The target is a bacterial macro domain-containing protein.

Target sequence: MQVHVALAEIFKLQVDAIVNPANSLGIMGGGTGGAIRRHGGDVIQHEAMSRSPIAVGAAIVTGPGALPCAHIIHAPTMEEPGMRIGAENVRRAARAALIASDRLQFKVIAFPGMGTDLGDVPMDEAARAIVEEIRAHKRPFPETIYLVDTSQDMVEMFEDALRNAQQNL

Starting minibinder sequence: DIGYVKKFIKTEEDLEKVLKMSKEEMKKLFKEVIKGLPPQIYEVLKKRSETDSKERFQIIFKVLFAATQ

Modelled complex:
């Protein structure tokens, strides 16, 4: 598995799937979810809401609306929008997205920072949770993962987490 | 339909007025606002509204407003 970090807007990526750090109700109001909805269209939110509730630890896959990716993986980090959470919910959401990617044989996916907006998870803890789940994932898919954010601090935390995971092998 | 939120909160000024309401006023408005949501979401939010704090109502109103923008 190849893992790359970039400063980028996730909704612009031409990949098999992008991960939405969702809530269980499928409401895409703010943060990364809001950006995905605003750029991809309200059809994304409508589909996610129609399939709610989506348990924390589970994921669903929707179409991309107007976005250039092929699919969106909605992996809830919180039961309701704007709920404060811990890094364990980020970990569970990341694992669910990886399992869905393998089941659907997605070759290339992207993760954003997760839980760091309204969820109040520190960026270093969120990065560690995501990277540790990626390193623990032993299935054939995905083959390539992009870790992206628009915050340079979040990008640096992803890079740090990847270095630390290599040191602890 | 989440667009139903716009019947109550259409502009940022409307949102600011809602955020200044008392907890009891917000709870009453919230119950009306969520009626347009899918039944499974409506039931979850209706049940939670019985125990939500003022601060929690404020967060949820901000998110619902943003989801229609």
């Amino acid at each position: 598995m190849q893992v790359h970090v970039a400063l980028a807007e996730i909704f612009k990526l031409q990949v098999d799937a992008i991960v939405n750090p969702a809530n269980s109700l499928g409401i895409m109001g703010g943060g990364t979810g809001g950006a995905i909805r605003r750029h991809g269209g309200d059809v994304i939110q409508h589909e996610a809401m129609s399939r709610s509730p989506i348990a924390v630890g589970a994921a669903i896959v929707t179409g991309p609306g107007a976005l250039p990716c092929a699919h969106i993986i909605h992996a809830p980090t919180m039961e309701e929008p704007g709920m404060r959470i811990g890094a364990e919910n980020v970990r569970r959401a990341a694992r669910a997205a990886l399992i869905a990617s393998d089941r659907l044989q997605f070759k290339v996916i992207a993760f954003p920072g997760m839980g760091t907006d309204l969820g109040d998870v520190p960026m270093d803890e969120a990065a560690r949770a995501i990277v540790e789940e990626i390193r623990a994932h032993k299935r054939p898919f995905p083959e390539t993962i992009y870790l992206v954010d628009t915050s340079q601090d979040m990008v640096e935390m992803f890079e740090d987490a990847l270095r630390n995971a290599q040191q602890n092998l | 339909d989440i667009g139903y939120v716009k019947k109550f909160i259409k502009t940022e000024e409307d949102l600011e007025k809602v955020l200044k309401m008392s907890k009891e006023e917000m709870k009453k408005l919230f119950k009306e606002v969520i009626k347009g949501l899918p039944p499974q979401i409506y039931e979850v939010l209706k049940k939670r509204s019985e125990t939500d704090s003022k601060e929690r109502f404020q967060i949820i109103f901000k998110v619902l407003f943003a989801a229609t923008q």

All structures and binding outcomes described here are computed predictions rather than measurements.

## Design 1: I59->T

The starting binder serves as the first template, the design on which edits are made and against which they are judged. Its I59, in helix 5, rests against target G82. I59->T is expected to leave affinity intact. Threonine keeps the contact, suggesting that a smaller, more polar branched side chain suffices.

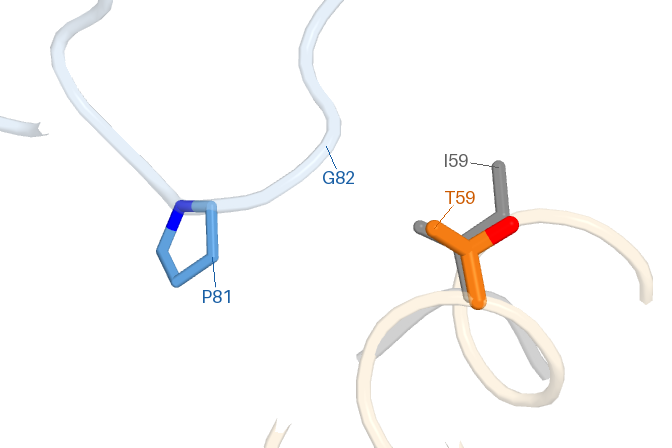
I59->T near target P81 and G82, with the old side chain in gray, the new one in orange and target residues in blue. Only one of the repeated predictions is pictured each time, with dashes for its possible hydrogen bonds; the text follows the consensus of the predictions, so the two can differ.

## Design 2: L45->I

Binder L45, in helix 4, packs against target L25. The L45->I variant is predicted to bind far less tightly than the template. Isoleucine still meets L25, and binder R48 gains a salt bridge to target E79, so the contacts do not explain the loss. Leucine's particular shape may matter.

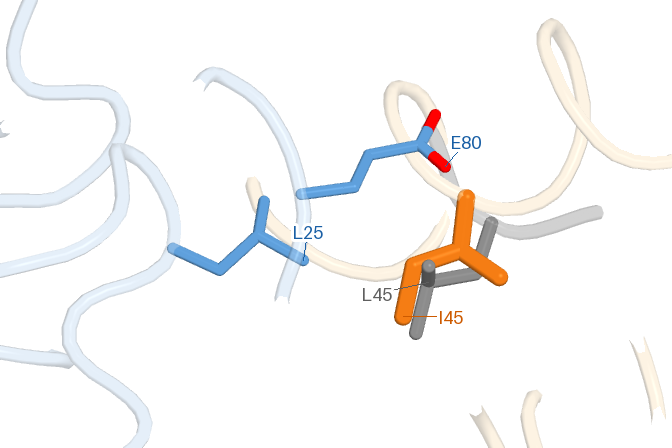
L45->I with target L25 and E80.

## Design 3: V63->M

In helix 5, binder V63 lies against target P81. V63->M leaves the design a weaker predicted binder. Methionine touches P81 and also target L118, but binder I41 loses its packing on target S52. The longer side chain may crowd the interface and shift the binder.

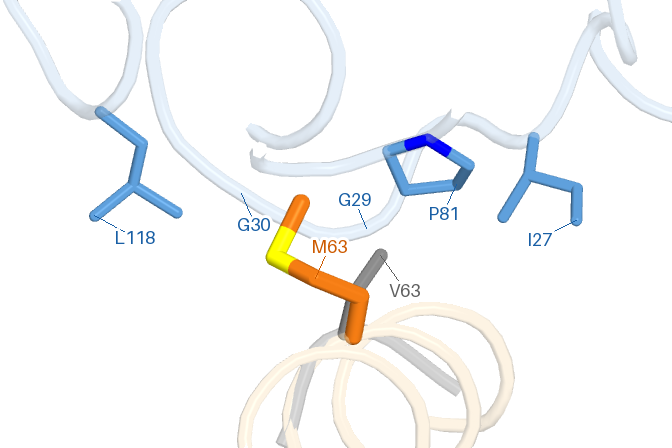
V63->M with target I27, G29, G30, P81 and L118.

## Design 4: D52->Y

Binder D52 sits in a loop and has no consistent contact with the target. With D52->Y, the modelled association improves, and this design becomes the template. Tyrosine both packs against target E80 and hydrogen-bonds to it, while binder R48 gains a salt bridge to target E79. Exchanging a negative charge for an aromatic hydrogen-bond donor probably suits this acidic loop.

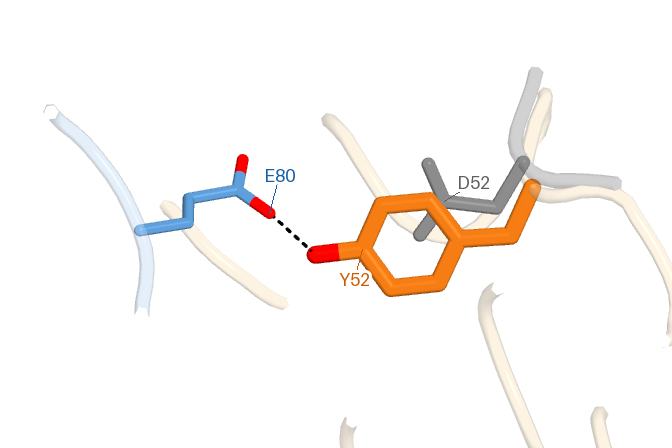
D52->Y beside target E80.

## Design 5: I59->V

Binder I59 still lies against target G82 in the new template. I59->V is expected to preserve affinity. Valine maintains the contact, so isoleucine's extra carbon appears dispensable. The template is unchanged.

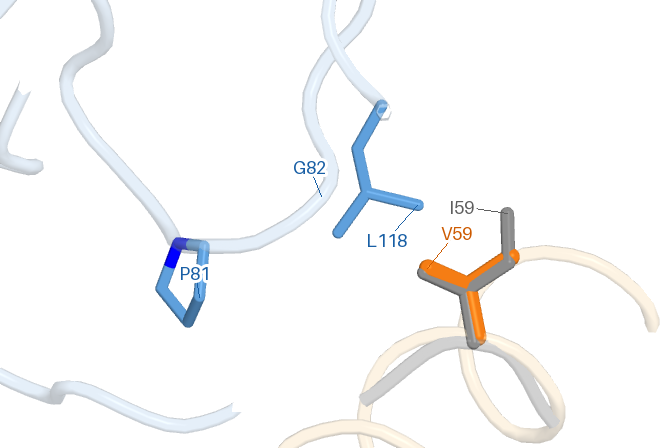
I59->V with target P81, G82 and L118.

## Design 6: F65->Y

Binder F65 belongs to helix 5 but makes no lasting contact with the target. The F65->Y variant is predicted to bind about as tightly as the template, which is retained. Tyrosine does not engage the target either, and its hydroxyl presumably finds no partner there.

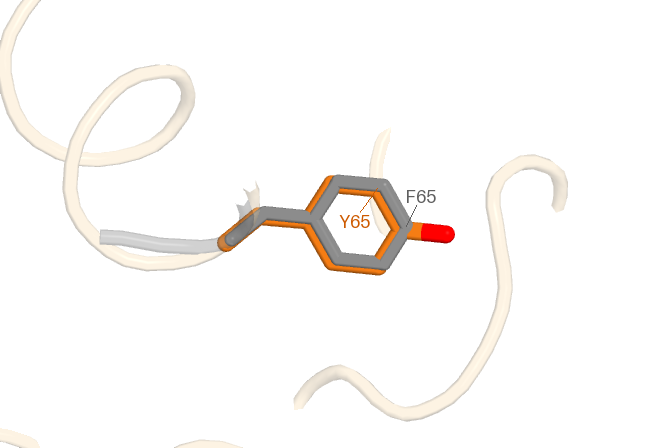
Close-up of F65->Y in the binder.

## Design 7: L45->K

This edit places a positive charge where binder L45 meets target L25. L45->K leaves the design a much weaker predicted binder. The complex cannot be modelled with confidence, so no new contacts can be assigned. Lysine is probably a poor partner for the nonpolar L25, and the earlier isoleucine result suggests that shape matters as well.

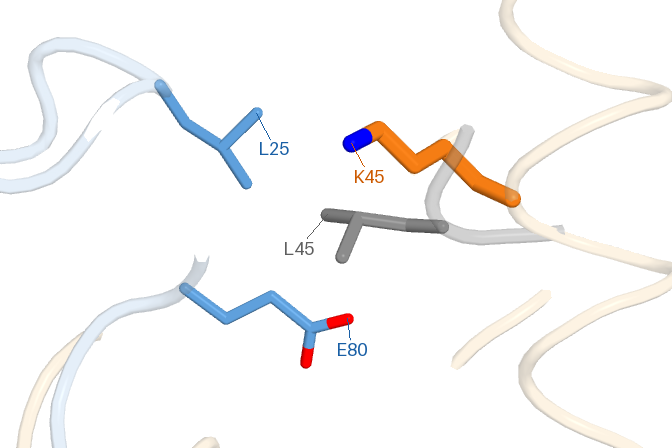
L45->K laid onto the template's pose, with target L25 and E80.

## Design 8: A67->N

Near the end of helix 5, binder A67 hydrogen-bonds through its backbone to target R37 and Q45. With A67->N, the modelled association deteriorates. Asparagine keeps the backbone bond to R37, hydrogen-bonds to target Q45 and the M28 backbone, and packs against target G29 and R37. However, binder A66 loses its contact with G29, and binder I41 with target S52. The larger residue may gain its contacts by displacing others.

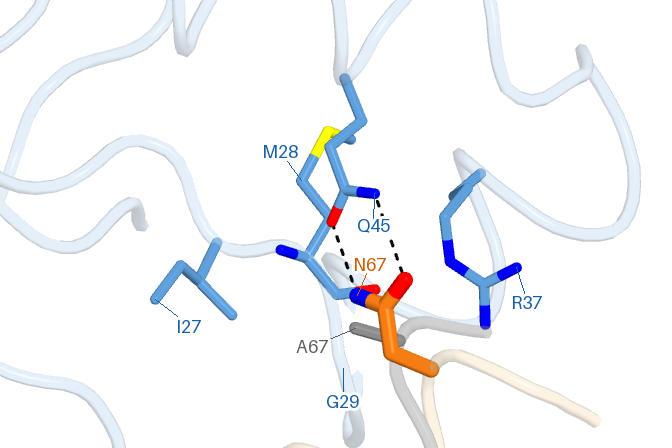
A67->N with target I27, M28, G29, R37 and Q45.

## Design 9: T68->E

Binder T68 only grazes target R37. T68->E is expected to lower affinity. Although glutamate could in principle pair with arginine, it remains at the fringe of R37 and forms no salt bridge. The contacts offer no explanation for the decline.

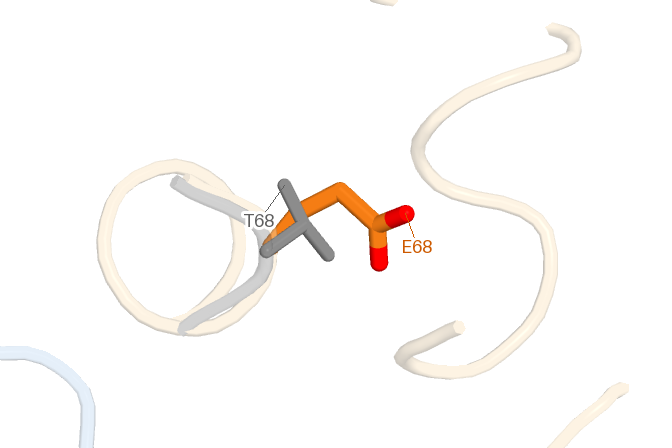
Close-up of T68->E in the binder.

## Design 10: V63->G

This edit removes the side chain that binder V63 sets against target P81. The V63->G variant is predicted to bind more tightly and becomes the template, carrying Y52 with it. Glycine only brushes target I27, G29 and P81. Taken with the methionine result, this suggests that bulk here hinders the approach of helix 5, enough to outweigh glycine's usual cost to helix stability.

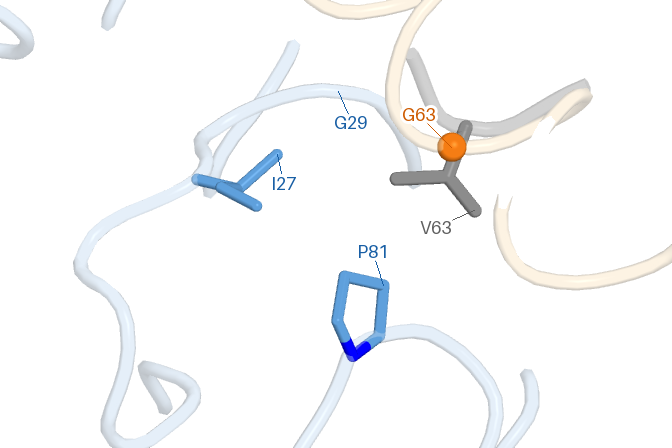
V63->G with target I27, G29 and P81.

## Design 11: Y52->E

Binder Y52 packs against target E80 and hydrogen-bonds to it. Y52->E leaves the design a far weaker predicted binder. Glutamate gives up both interactions and brings a like charge close to E80, which probably adds repulsion. Elsewhere, binder V44 gains contact with target L25, while binder I2 loses contact with target Q45.

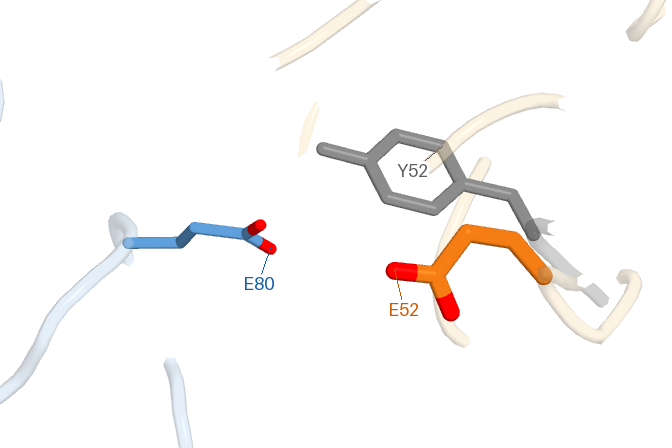
Y52->E beside target E80.

## Design 12: I59->T

The threonine edit returns, now on the template with Y52 and G63, where binder I59 still touches target G82. With I59->T, the modelled association holds, and the template stands. Threonine again reaches G82, although binder Q40 no longer packs against target P53. The position's tolerance seems to persist in this background.

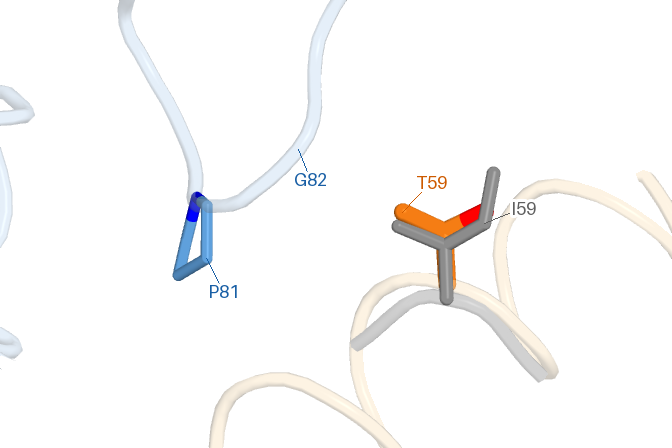
I59->T with target P81 and G82.

## Design 13: P38->A

Binder P38, in the loop before helix 4, rests on target M49. P38->A is expected to lower affinity sharply. No reliable pose emerges for this variant. Proline may serve both as a nonpolar partner for methionine and as a restraint on the loop, and alanine would fill either role less well.

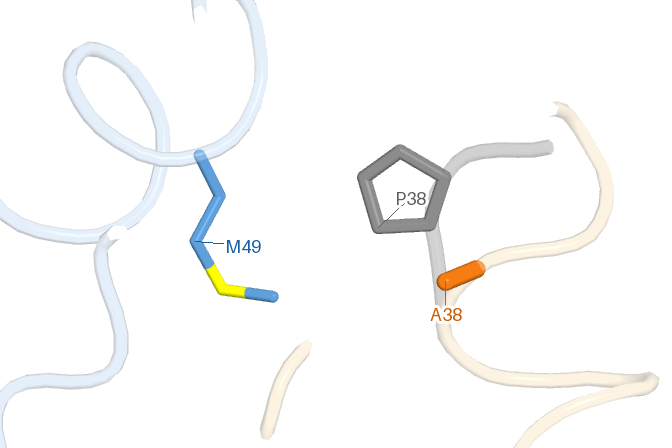
P38->A laid onto the template's pose, with target M49.

## Design 14: A67->V

This edit adds a branched side chain at binder A67, whose backbone bonds to target R37 and Q45. The A67->V variant is predicted to bind much less tightly. Valine keeps the bond to R37 but merely packs against Q45. Binder I2 also loses contact with target Q45, and binder Q40 with target P53. As with asparagine, the site appears to have little room beyond a methyl group.

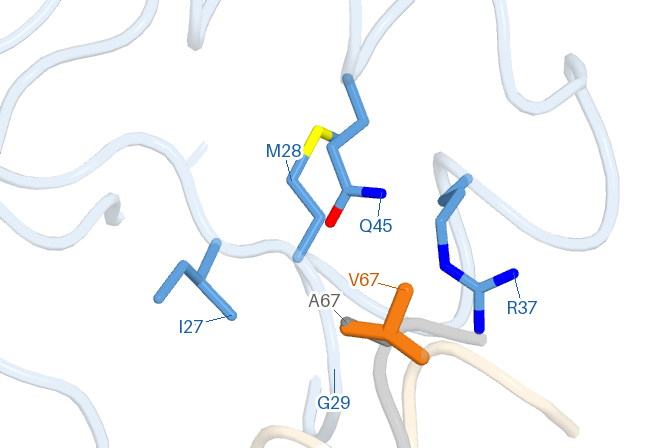
A67->V with target I27, M28, G29, R37 and Q45.

## Design 15: P38->Q

Here a flexible polar residue replaces the binder proline that lies on target M49. P38->Q leaves the design a weaker predicted binder. Glutamine hydrogen-bonds to the backbone of target S50 but gives up M49, and binder I2 and Q40 lose their packing on target Q45 and P53, respectively. The new bond may offset only part of the cost of removing proline, which would fit a milder decline than with alanine.

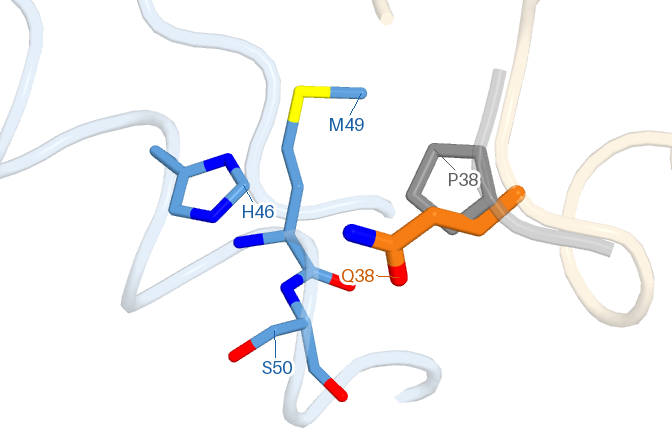
P38->Q with target H46, M49 and S50.

## Design 16: T68->S

This edit shortens binder T68, which is in marginal contact with target R37. With T68->S, the modelled association is about the same, and the template is kept. Serine has no persistent target contact, binder A67 loses its backbone bond to R37, and binder Q40 comes off target P53. Neither of those interactions seems essential in this variant.

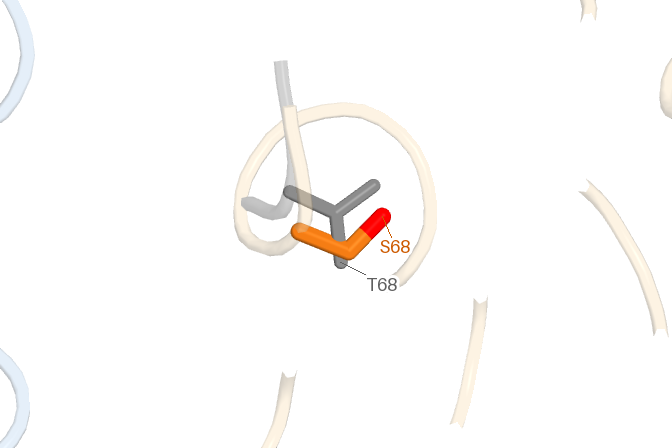
Close-up of T68->S in the binder.

## Design 17: R48->F

From helix 4, binder R48 forms salt bridges with target E79 and E80. R48->F is expected to reduce affinity. Phenylalanine packs against E80, and binder V44 gains contact with target L25 as binder I2 loses target Q45. Nonpolar packing apparently cannot replace charge pairing with the two glutamates.

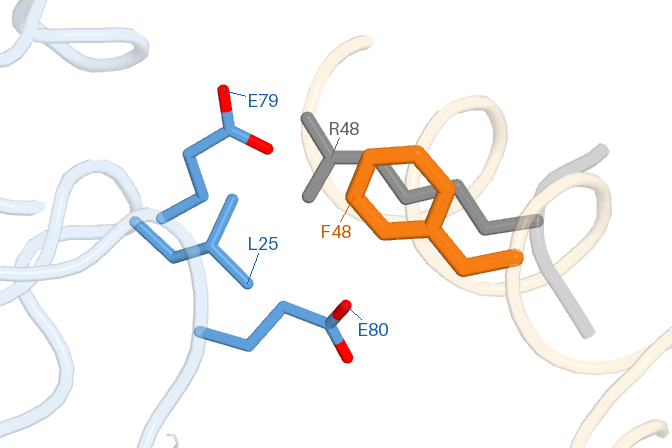
R48->F with target L25, E79 and E80.

## Design 18: G3->D

Binder G3, in helix 1, has no regular contact with the target. The G3->D variant is predicted to bind about as tightly as the template and does not replace it. Aspartate also stays clear of the target, which probably explains why its charge is tolerated.

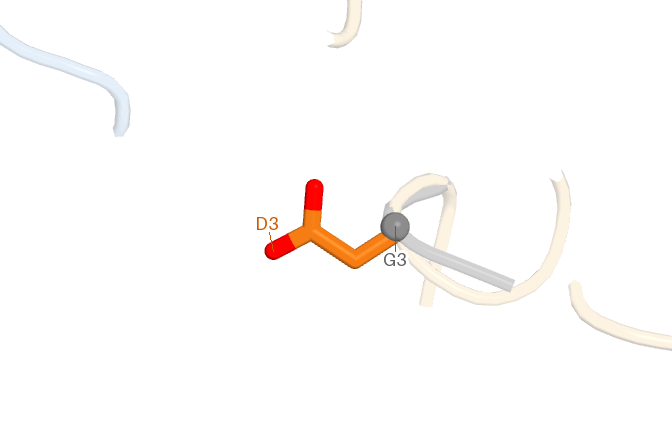
Close-up of G3->D in the binder.

## Design 19: Y52->A

This edit removes the ring and hydroxyl with which binder Y52 engages target E80. Y52->A leaves the design a much weaker predicted binder. Alanine makes no stable target contact and, as with glutamate, binder V44 gains target L25 while binder I2 loses target Q45. Because alanine is uncharged, the result suggests that tyrosine contributes through its own interactions, beyond simply removing an acidic residue.

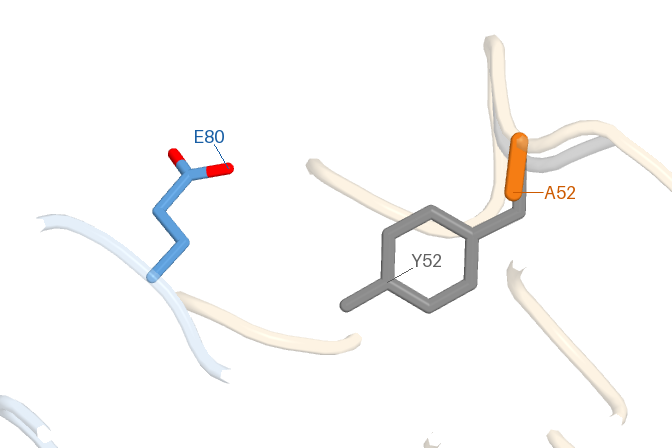
Y52->A beside target E80.

## What the predictions favor

The best design overall is design 10, which carries D52->Y/V63->G. Its interface is modelled with confidence, and it is predicted to bind far more tightly than the starting binder.

Final sequence: DIGYVKKFIKTEEDLEKVLKMSKEEMKKLFKEVIKGLPPQIYEVLKKRSETYSKERFQIIFKGLFAATQ

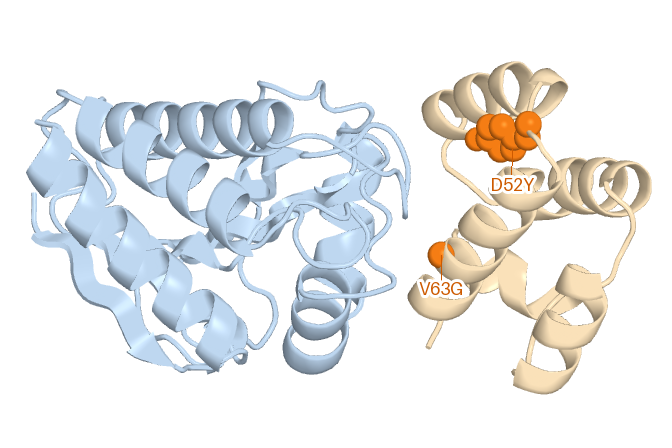
The final complex, with the target in pale blue, the binder in pale orange and the edited positions as orange spheres.

At the target's acidic loop, the predictions favor a positive charge at binder position 48, paired with E79 and E80, and a tyrosine at binder position 52 that packs and hydrogen-bonds against E80. Binder R56 also forms a salt bridge with E80, although it was never varied. The nonpolar contacts favor specific shapes: leucine at binder position 45 against target L25, and proline at binder position 38 against target M49.

Along helix 5, the predictions favor small residues, with glycine at position 63 near target P81 and alanine at position 67, whose backbone meets target R37 and Q45. Binder position 59 accepts isoleucine, valine or threonine, and positions 3 and 65 tolerate the edits tried. The changes to avoid are an acidic residue or alanine at binder position 52, loss of the charge at 48, replacement of P38 or L45, glutamate at 68, and added bulk at 63 or 67, even when that bulk creates new contacts.